Nanobody design against a TfoX/Sxy family protein from Nitrososphaerota

Target sequence: MKFQKANAEMVSFFDAIAPAAGAGIEKRKMFGYPCRFVNGNLFMGLYNNNMILRLPENDRADFVKLGGKPFEPMPGRIMKEYVLVPKEMIRSRGLKAWIGRSLSYASALPPKQKKAKKKK

Starting nanobody, numbered sequentially along the chain: EVQLVESGGGLVQPGGSLRLSCTTSTSLDDLLGIGWYRQAPGKQRELVASILFRDKIEYADSMKGRFTISRDNARNTVFLEMNNLTTEDTAVYYCNAGRISDSGNLYEYWGQGTQVTVSS

Predicted complex (target, then binder):
């Protein structure tokens, strides 16, 4: 199926271009899709064969001018600090610079503990 | 605050079938995704199957054709139908869900797990 083939290519590309684990960076999969967290804060991932990045407001505004879109994975649930990366930009040489900005932004955020099940 | 309760595990002979259930304390439509992972003794936890919001069902390659994930929104329940089981399917099976809060934060939840044992 074409759509599964595109997912495999995007996953391989994502793993090649995303920052490596270490120095507070965690590689995780969520519902089968690769994600990257720094100090517990999601900054980069895939969702339905689209790449998302977490960016500060001014970078998000610039990103939208380049064809990026706000990330709304569910109706009424906008993850406002995140943008969808345009398909055209996925193959651009500038993508690593945007990923670097995303990592820098998320690294400056307060560390975030995973929500753990509590017995009490 | 999402609670996940698995059931349906047990002992089954090779070639047999089981249906696992995961009941959530919230509507399935409030979840970004929900699915099943498993962990055999001494092995890493691995994806079995998942449902992303409204759309995508994903299976691990080794389970395709034998396992089916489905949902019953009225009962807040997700099922895993497992057929043609082998001893390699012996593991604790965990329900996993993700939710995006109103503030745009992603939270993950895990059930306590249900044991599936495939043995003669």
């Amino acid at each position: 199926m074409k759509f599964q083939k595109a997912n495999a290519e995007m996953v391989s590309f994502f793993d090649a271009i995303a920052p490596a684990a270490g120095a507070g960076i965690e590689k995780r999969k969520m519902f089968g899709y690769p994600c990257r967290f720094v100090n517990g804060n999601l900054f980069m991932g895939l969702y339905n064969n689209n790449m998302i990045l977490r960016l500060p407001e001014n970078d998000r505004a610039d990103f939208v001018k380049l064809g990026g879109k706000p990330f709304e994975p569910m109706p009424g649930r906008i993850m406002k600090e995140y943008v969808l990366v345009p398909k055209e930009m996925i193959r651009s040489r500038g993508l690593k610079a945007w990923i670097g900005r995303s990592l820098s932004y998320a690294s400056a955020l307060p560390p975030k503990q995973k929500k753990a099940k509590k017995k009490k | 605050e999402v609670q996940l309760v698995e059931s349906g595990g047990g002992l089954v002979q090779p070639g047999g079938s089981l249906r696992l259930s995961c009941t959530t304390s919230t509507s399935l439509d409030d979840l970004l995704g929900i699915g099943w992972y498993r962990q055999a003794p001494g092995k890493q936890r691995e994806l079995v199957a998942s449902i992303l919001f409204r759309d995508k069902i994903e299976y691990a390659d080794s389970m395709k054709g034998r396992f089916t994930i489905s949902r019953d929104n009225a009962r807040n329940t997700v099922f895993l139908e497992m057929n043609n089981l082998t001893t390699e399917d012996t593991a604790v099976y965990y329900c996993n869900a993700g939710r995006i809060s109103d503030s745009g934060n992603l939270y993950e939840y895990w059930g306590q797990g249900t044991q599936v044992t495939v043995s003669s």

All structures and outcomes here were computed, so each verdict is a prediction and none comes from an experiment.

1. Owing to D55->I/K56->N/L106->V, the predicted complex strengthened relative to the starting design. In CDR2, I55 gained a contact with target F3, while N56 kept the lysine's contact with F3, met target Y47 and hydrogen-bonded to target Y33. In CDR3, V106 retained target M30 and added L42. The pose shifted, bringing binder F53 against target Y47, F71 and P73. Uncharged side chains may have suited this aromatic surface better, though no single mutation could be credited. This mutant became the current lead.

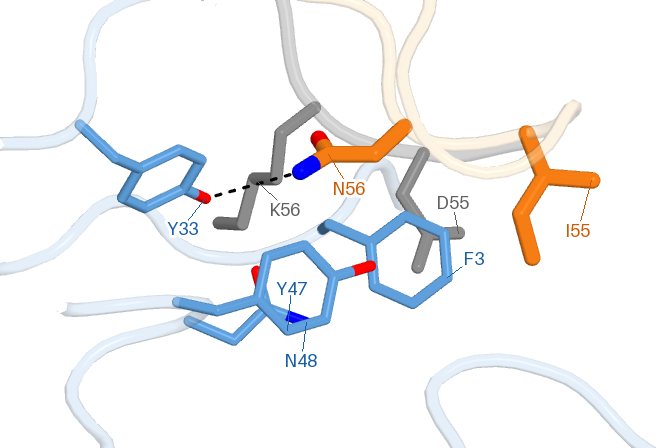
K56->N and D55->I near target F3, Y33, Y47 and N48, with old side chains gray, new ones orange and target residues blue. Dashes in these pictures mark polar contacts in a single prediction; the text follows the consensus of the predictions, so the two can differ.

2. The modelled grip of the G98->L/S103->T/Y107->I mutant neither tightened nor loosened. Among these CDR3 positions, L98 added hydrophobic contact with target M30 and F31, T103 kept the backbone hydrogen bond to target R54, and I107 lost the tyrosine's faint contact with target K112. Binder D61 also lost its salt bridge to target K5, so gains and losses may have cancelled. The lead was unchanged.

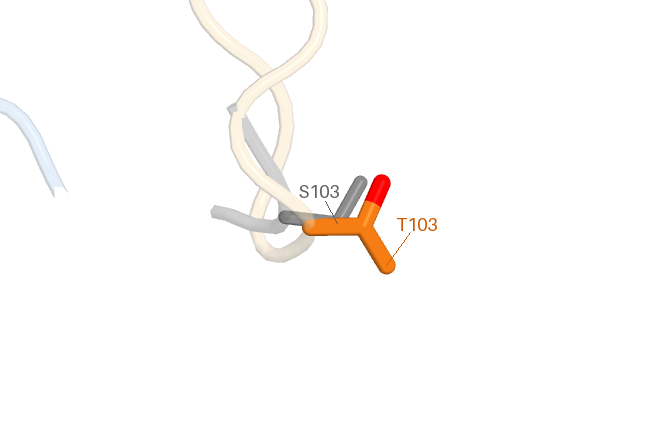
S103->T, with no target residue near enough to be drawn.

3. The E58->N/D102->R/S103->G mutant seemed, in the model, to bind more strongly than the current lead. In CDR2, E58 had rested against target K5, whereas N58 hydrogen-bonded to the backbone of target F31. Position 102 only grazed target K80 with either charge, and G103 preserved the backbone bond to target R54. The new hydrogen bond may have helped, as may glycine's freedom in the CDR3 loop. All three mutations were carried forward.

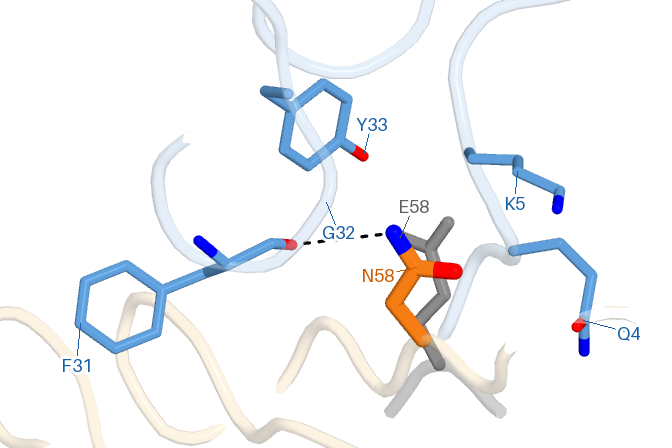
E58->N beside target Q4, K5, F31, G32 and Y33.

4. Given I57->H/N58->R/G103->S, the binder was expected to bind worse. H57 lost the isoleucine's slight contact with the target's N-terminus. R58 lay against target K5, G32 and Y33, trading the backbone bond to F31 for one to G32, while S103 still bonded to target R54. Placing a long cation beside a lysine may have been costly, and binder S50 also lost its bond to the target F31 backbone. The mutant was dropped.

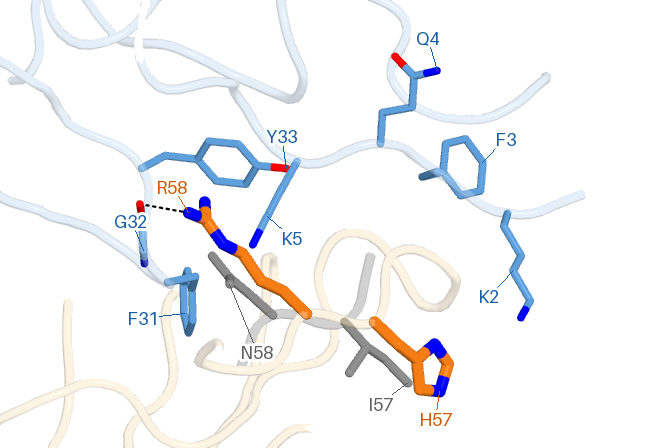
N58->R and I57->H with target K2 to K5 and F31 to Y33.

5. Taken together, L32->P/G35->D/I100->L appeared to disfavor predicted binding strongly. The model could not place this mutant reliably, so its contacts were unknown. In the lead, binder L32 and I100 both lay against target M79, and G35 just brushed target F31. Proline could have distorted CDR1, or aspartate could have put a charge beside the aromatic ring. None of these mutations was kept.

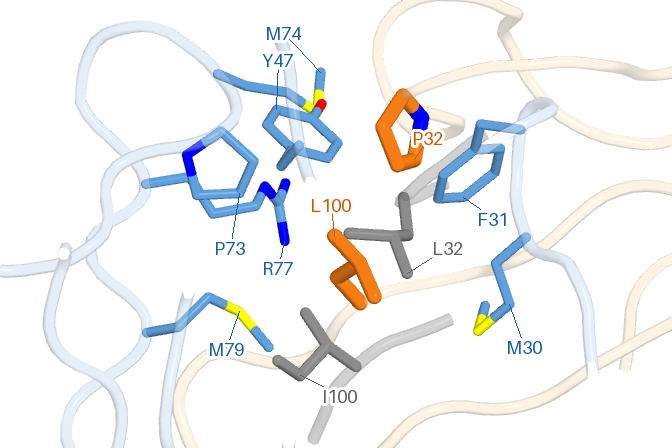
I100->L and L32->P near target M30, F31, Y47, P73, M74, R77 and M79.

6. Set against the current lead, the G33->R/N96->L/R102->P mutant was predicted to bind far worse. Again no dependable complex emerged. Binder G33 and N96 had both sat at the edge of target F31, where an arginine might have lacked room, and proline could have constrained CDR3. Without new contacts these remained guesses, and the lead stood.

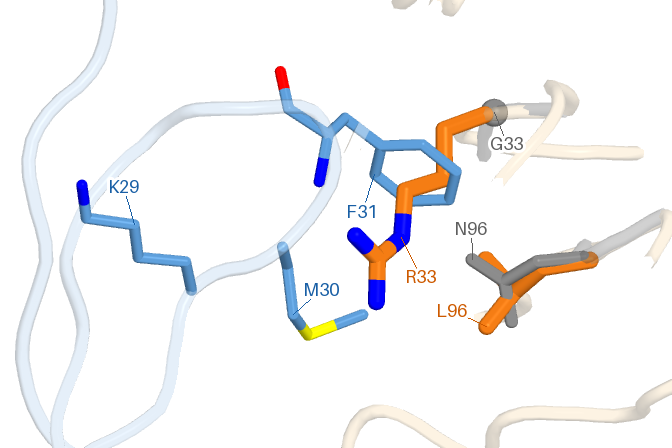
G33->R and N96->L, overlaid on the lead's pose near target K29, M30 and F31.

7. With S50->W/N56->F/R102->E, the modelled complex weakened greatly. W50 still touched target F31 but lacked the serine's hydrogen bond to its backbone. F56 gave up the asparagine's bonds to target Y33 and N48 and lay against target M1 and F3 instead. E102 stayed marginal to target K80. Bulky rings apparently made poor substitutes for small hydrogen-bonding groups in this part of CDR2, and the mutant was set aside.

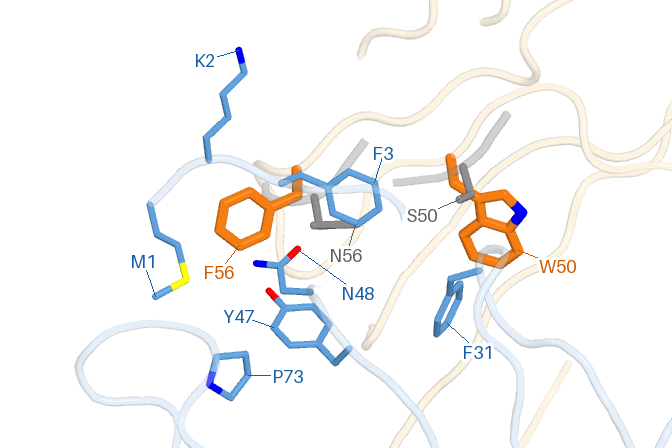
N56->F and S50->W with target M1, F3, F31, Y47 and N48.

8. The predicted grip of the I34->V/L52->I/S101->D mutant tightened. I52 met target F31, Y33 and Y47 just as the leucine had, V34 remained at the fringe of F31, and position 101 had no lasting contact before or after. Binder N58 even lost its bond to the target F31 backbone. The contacts did not explain the gain, although a subtler change in loop shape was possible. This mutant became the current lead.

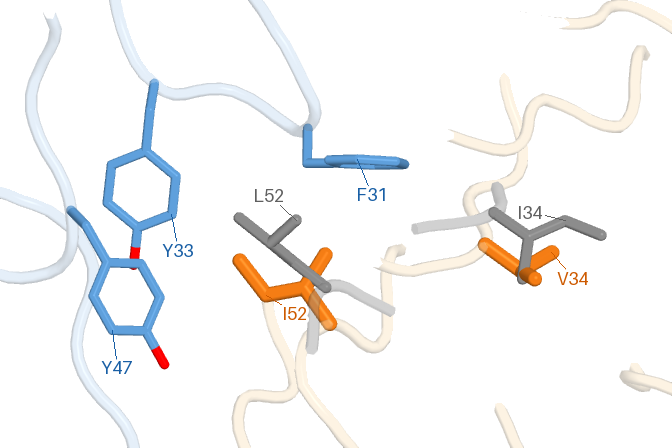
L52->I and I34->V beside target F31, Y33 and Y47.

9. The G35->R/Y59->H/V106->I mutant seemed to bind far less strongly in the prediction, which yielded no trustworthy arrangement. In the lead, Y59 made a backbone bond to target K5, and V106 lay against target M30 and L42 with a backbone bond to K112. Both replacements tried so far for binder G35 had accompanied a lost pose, suggesting little room near target F31, though a larger residue at 106 could also have contributed. The lead was retained.

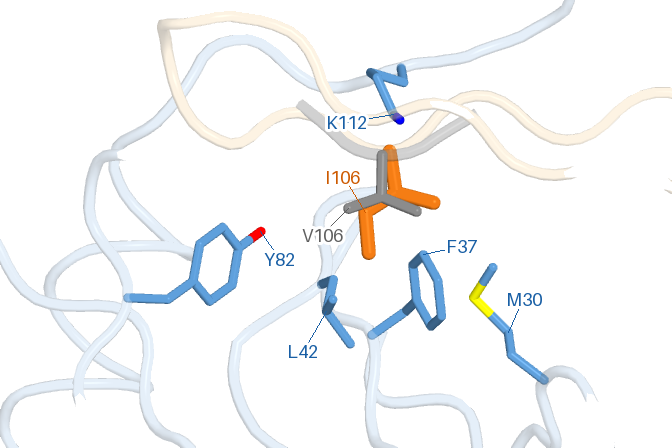
V106->I, overlaid on the lead's pose among target M30, F37, L42, Y82 and K112.

10. If given I57->G/R99->K/E108->G, the binder was likely to bind worse, according to the model. Positions 57 and 99 had no persistent target contact in either form. G108 lost the glutamate's contact with target M30 and only skimmed target K118. The pose moved, and binder Y37 lost its bond to the target F31 backbone. Removing an acid from this lysine-rich neighborhood may have hurt, as may loosening two loops with glycine. The mutant was not pursued.

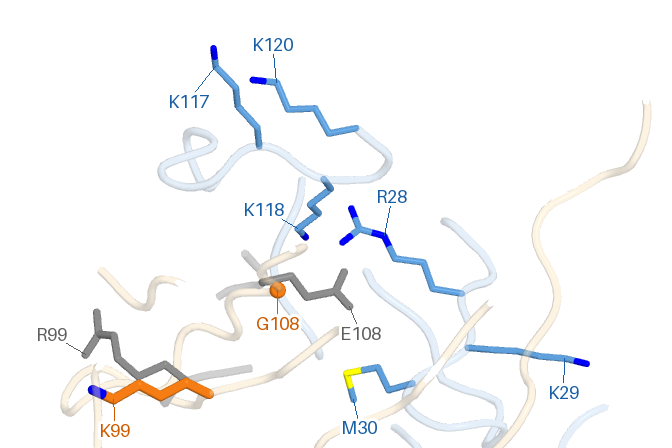
E108->G and R99->K near target R28, K29, M30, K117, K118 and K120.

11. As a set, N56->M/N58->D/N105->S appeared to disfavor computed binding heavily. M56 touched target F3, Y33, Y47 and N48 but lost the asparagine's hydrogen bonds to Y33, Y47 and N48. D58 came against target K5, and S105 exchanged a bond to target R54 for one to K112. As with phenylalanine at 56, hydrophobic contact seemed unable to replace the polar network. The lead stayed as it was.

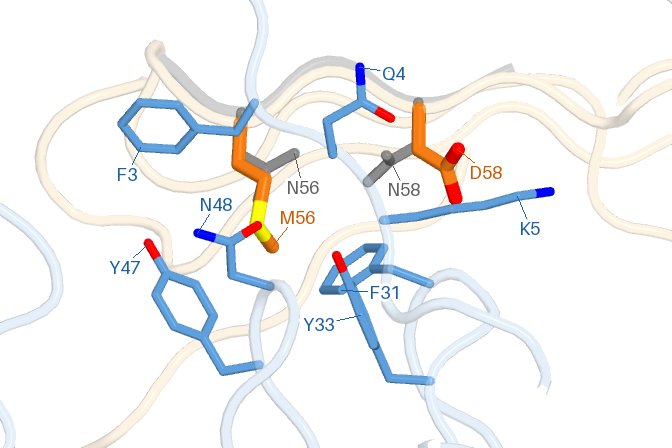
N56->M and N58->D with target F3, K5, F31, Y33, Y47 and N48.

12. When the D29->F/F53->I/D101->Q mutant was compared with the current lead, its predicted binding was judged far worse. Binder F53 had nestled among target Y47, F71, P73, M74 and M79, whereas I53 hardly reached Y47 and P73. F29 touched target M74 but lost the backbone bond to R77, and Q101 remained out of contact. The pose shifted, plausibly because isoleucine could not fill the ring's place. The mutant was discarded.

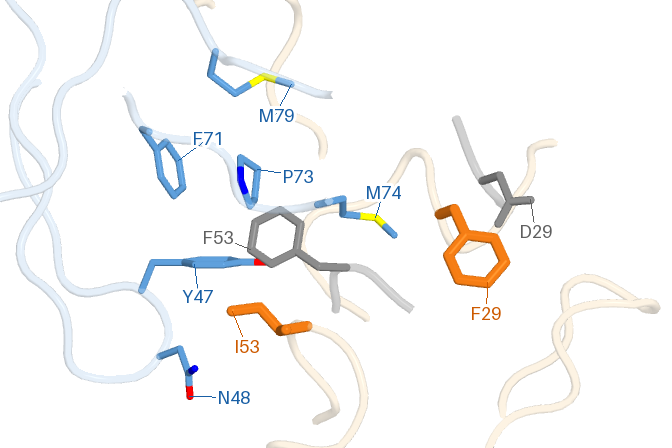
F53->I and D29->F near target Y47, F71, P73, M74 and M79.

13. Owing to V34->I/I52->L/V106->L, all returns to starting residues, the predicted complex weakened sharply. I34 and L52 met the same target residues as before. L106 kept target M30 and reached M79, but lost L42 and the backbone bond to K112, and the pose changed. An earlier lead had carried both I34 and L52, so suspicion fell mainly on the longer side chain at 106, though its effect was not isolated. The lead was kept.

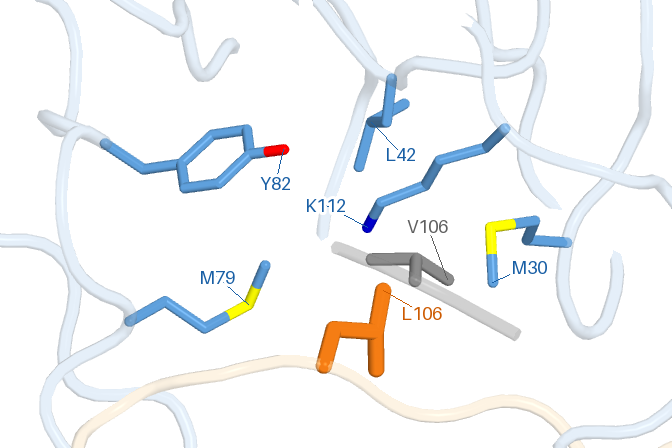
V106->L among target M30, L42, M79, Y82 and K112.

14. The computed grip of the S50->A/F53->Y/I100->L mutant loosened. A50 drew back from target F31. Y53 retained target P73 and M74 but lost Y47, F71 and M79, while L100 kept M79, lost Y82 and gained a backbone bond to target R77. The pose shifted, perhaps because the tyrosine hydroxyl fitted poorly into a largely nonpolar patch. These mutations were not carried forward.

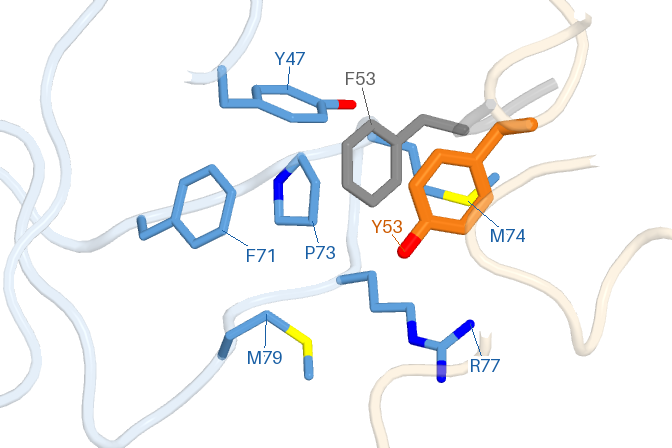
F53->Y with target Y47, F71, P73, M74, R77 and M79.

15. The D29->G/N56->D/N105->D mutant seemed, by prediction, to bind less strongly than the current lead. D105 formed salt bridges with target R54, K112 and K115. However, G29 lost the backbone bond to target R77, and D56 merely touched target N48, without the asparagine's hydrogen bonds. Aspartate lacks the amide's hydrogen-bond donor, which may have mattered more than the added charge pairing. The pose moved, and the lead was unchanged.

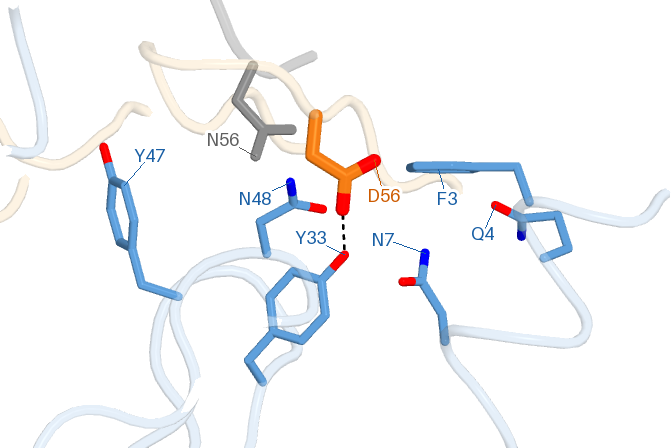
N56->D near target F3, Q4, N7, Y33, Y47 and N48.

16. Given G35->N/I57->V/R102->H, the binder was expected to bind far worse, and the model found no convincing placement. Binder I57 had made no stable contact, and R102 had only grazed target K80. Every mutant that replaced G35 had lost its pose, whether the new residue was acidic, basic or neutral. This pointed to a lack of space, although other mutations were always present. The mutant was dropped.

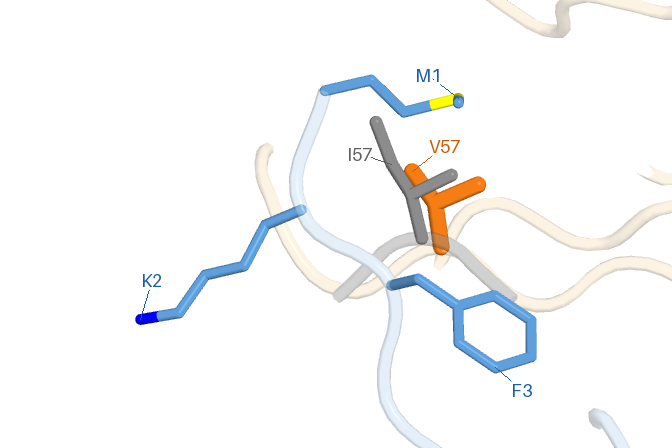
I57->V beside target M1, K2 and F3.

The best design overall was mutant 8, which was predicted to bind far better than the start, with moderate confidence in its interface. It carried I34->V/L52->I/D55->I/K56->N/E58->N/S101->D/D102->R/S103->G/L106->V.

Final sequence: EVQLVESGGGLVQPGGSLRLSCTTSTSLDDLLGVGWYRQAPGKQRELVASIIFRININYADSMKGRFTISRDNARNTVFLEMNNLTTEDTAVYYCNAGRIDRGGNVYEYWGQGTQVTVSS

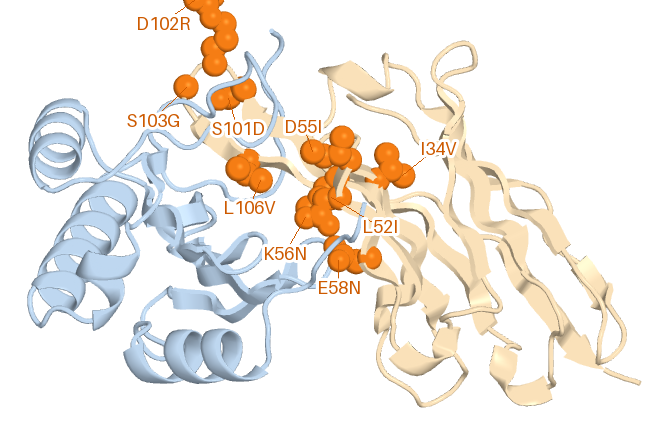
The final complex, with the target pale blue, the binder pale orange and side chains that differ from the start as orange spheres.

Since mutations always came in groups, preferences at single positions remained inferences. The predictions favored a binder fitted closely around target F31, Y33 and Y47, with a small serine at 50, a branched hydrophobic residue such as isoleucine at 52, and glycine kept at 35. They favored phenylalanine at 53 for the patch of target Y47, F71, P73, M74 and M79, and asparagine at 56 for hydrogen bonds to target Y33, Y47 and N48.

In CDR3, they favored isoleucine at 100 against target M79 and Y82, a compact valine at 106 against target M30 and L42, and glutamate at 108 beside M30. Binder residues 103 to 105 supplied hydrogen bonds to target R54, largely through their backbone.

The predictions argued against replacing binder G35, adding bulk at 33, 50 or 106, exchanging the amide at 56 for a hydrophobic or acidic group, and reshaping the ring at 53. Extra salt bridges did not appear to compensate when close packing and hydrogen bonds were lost.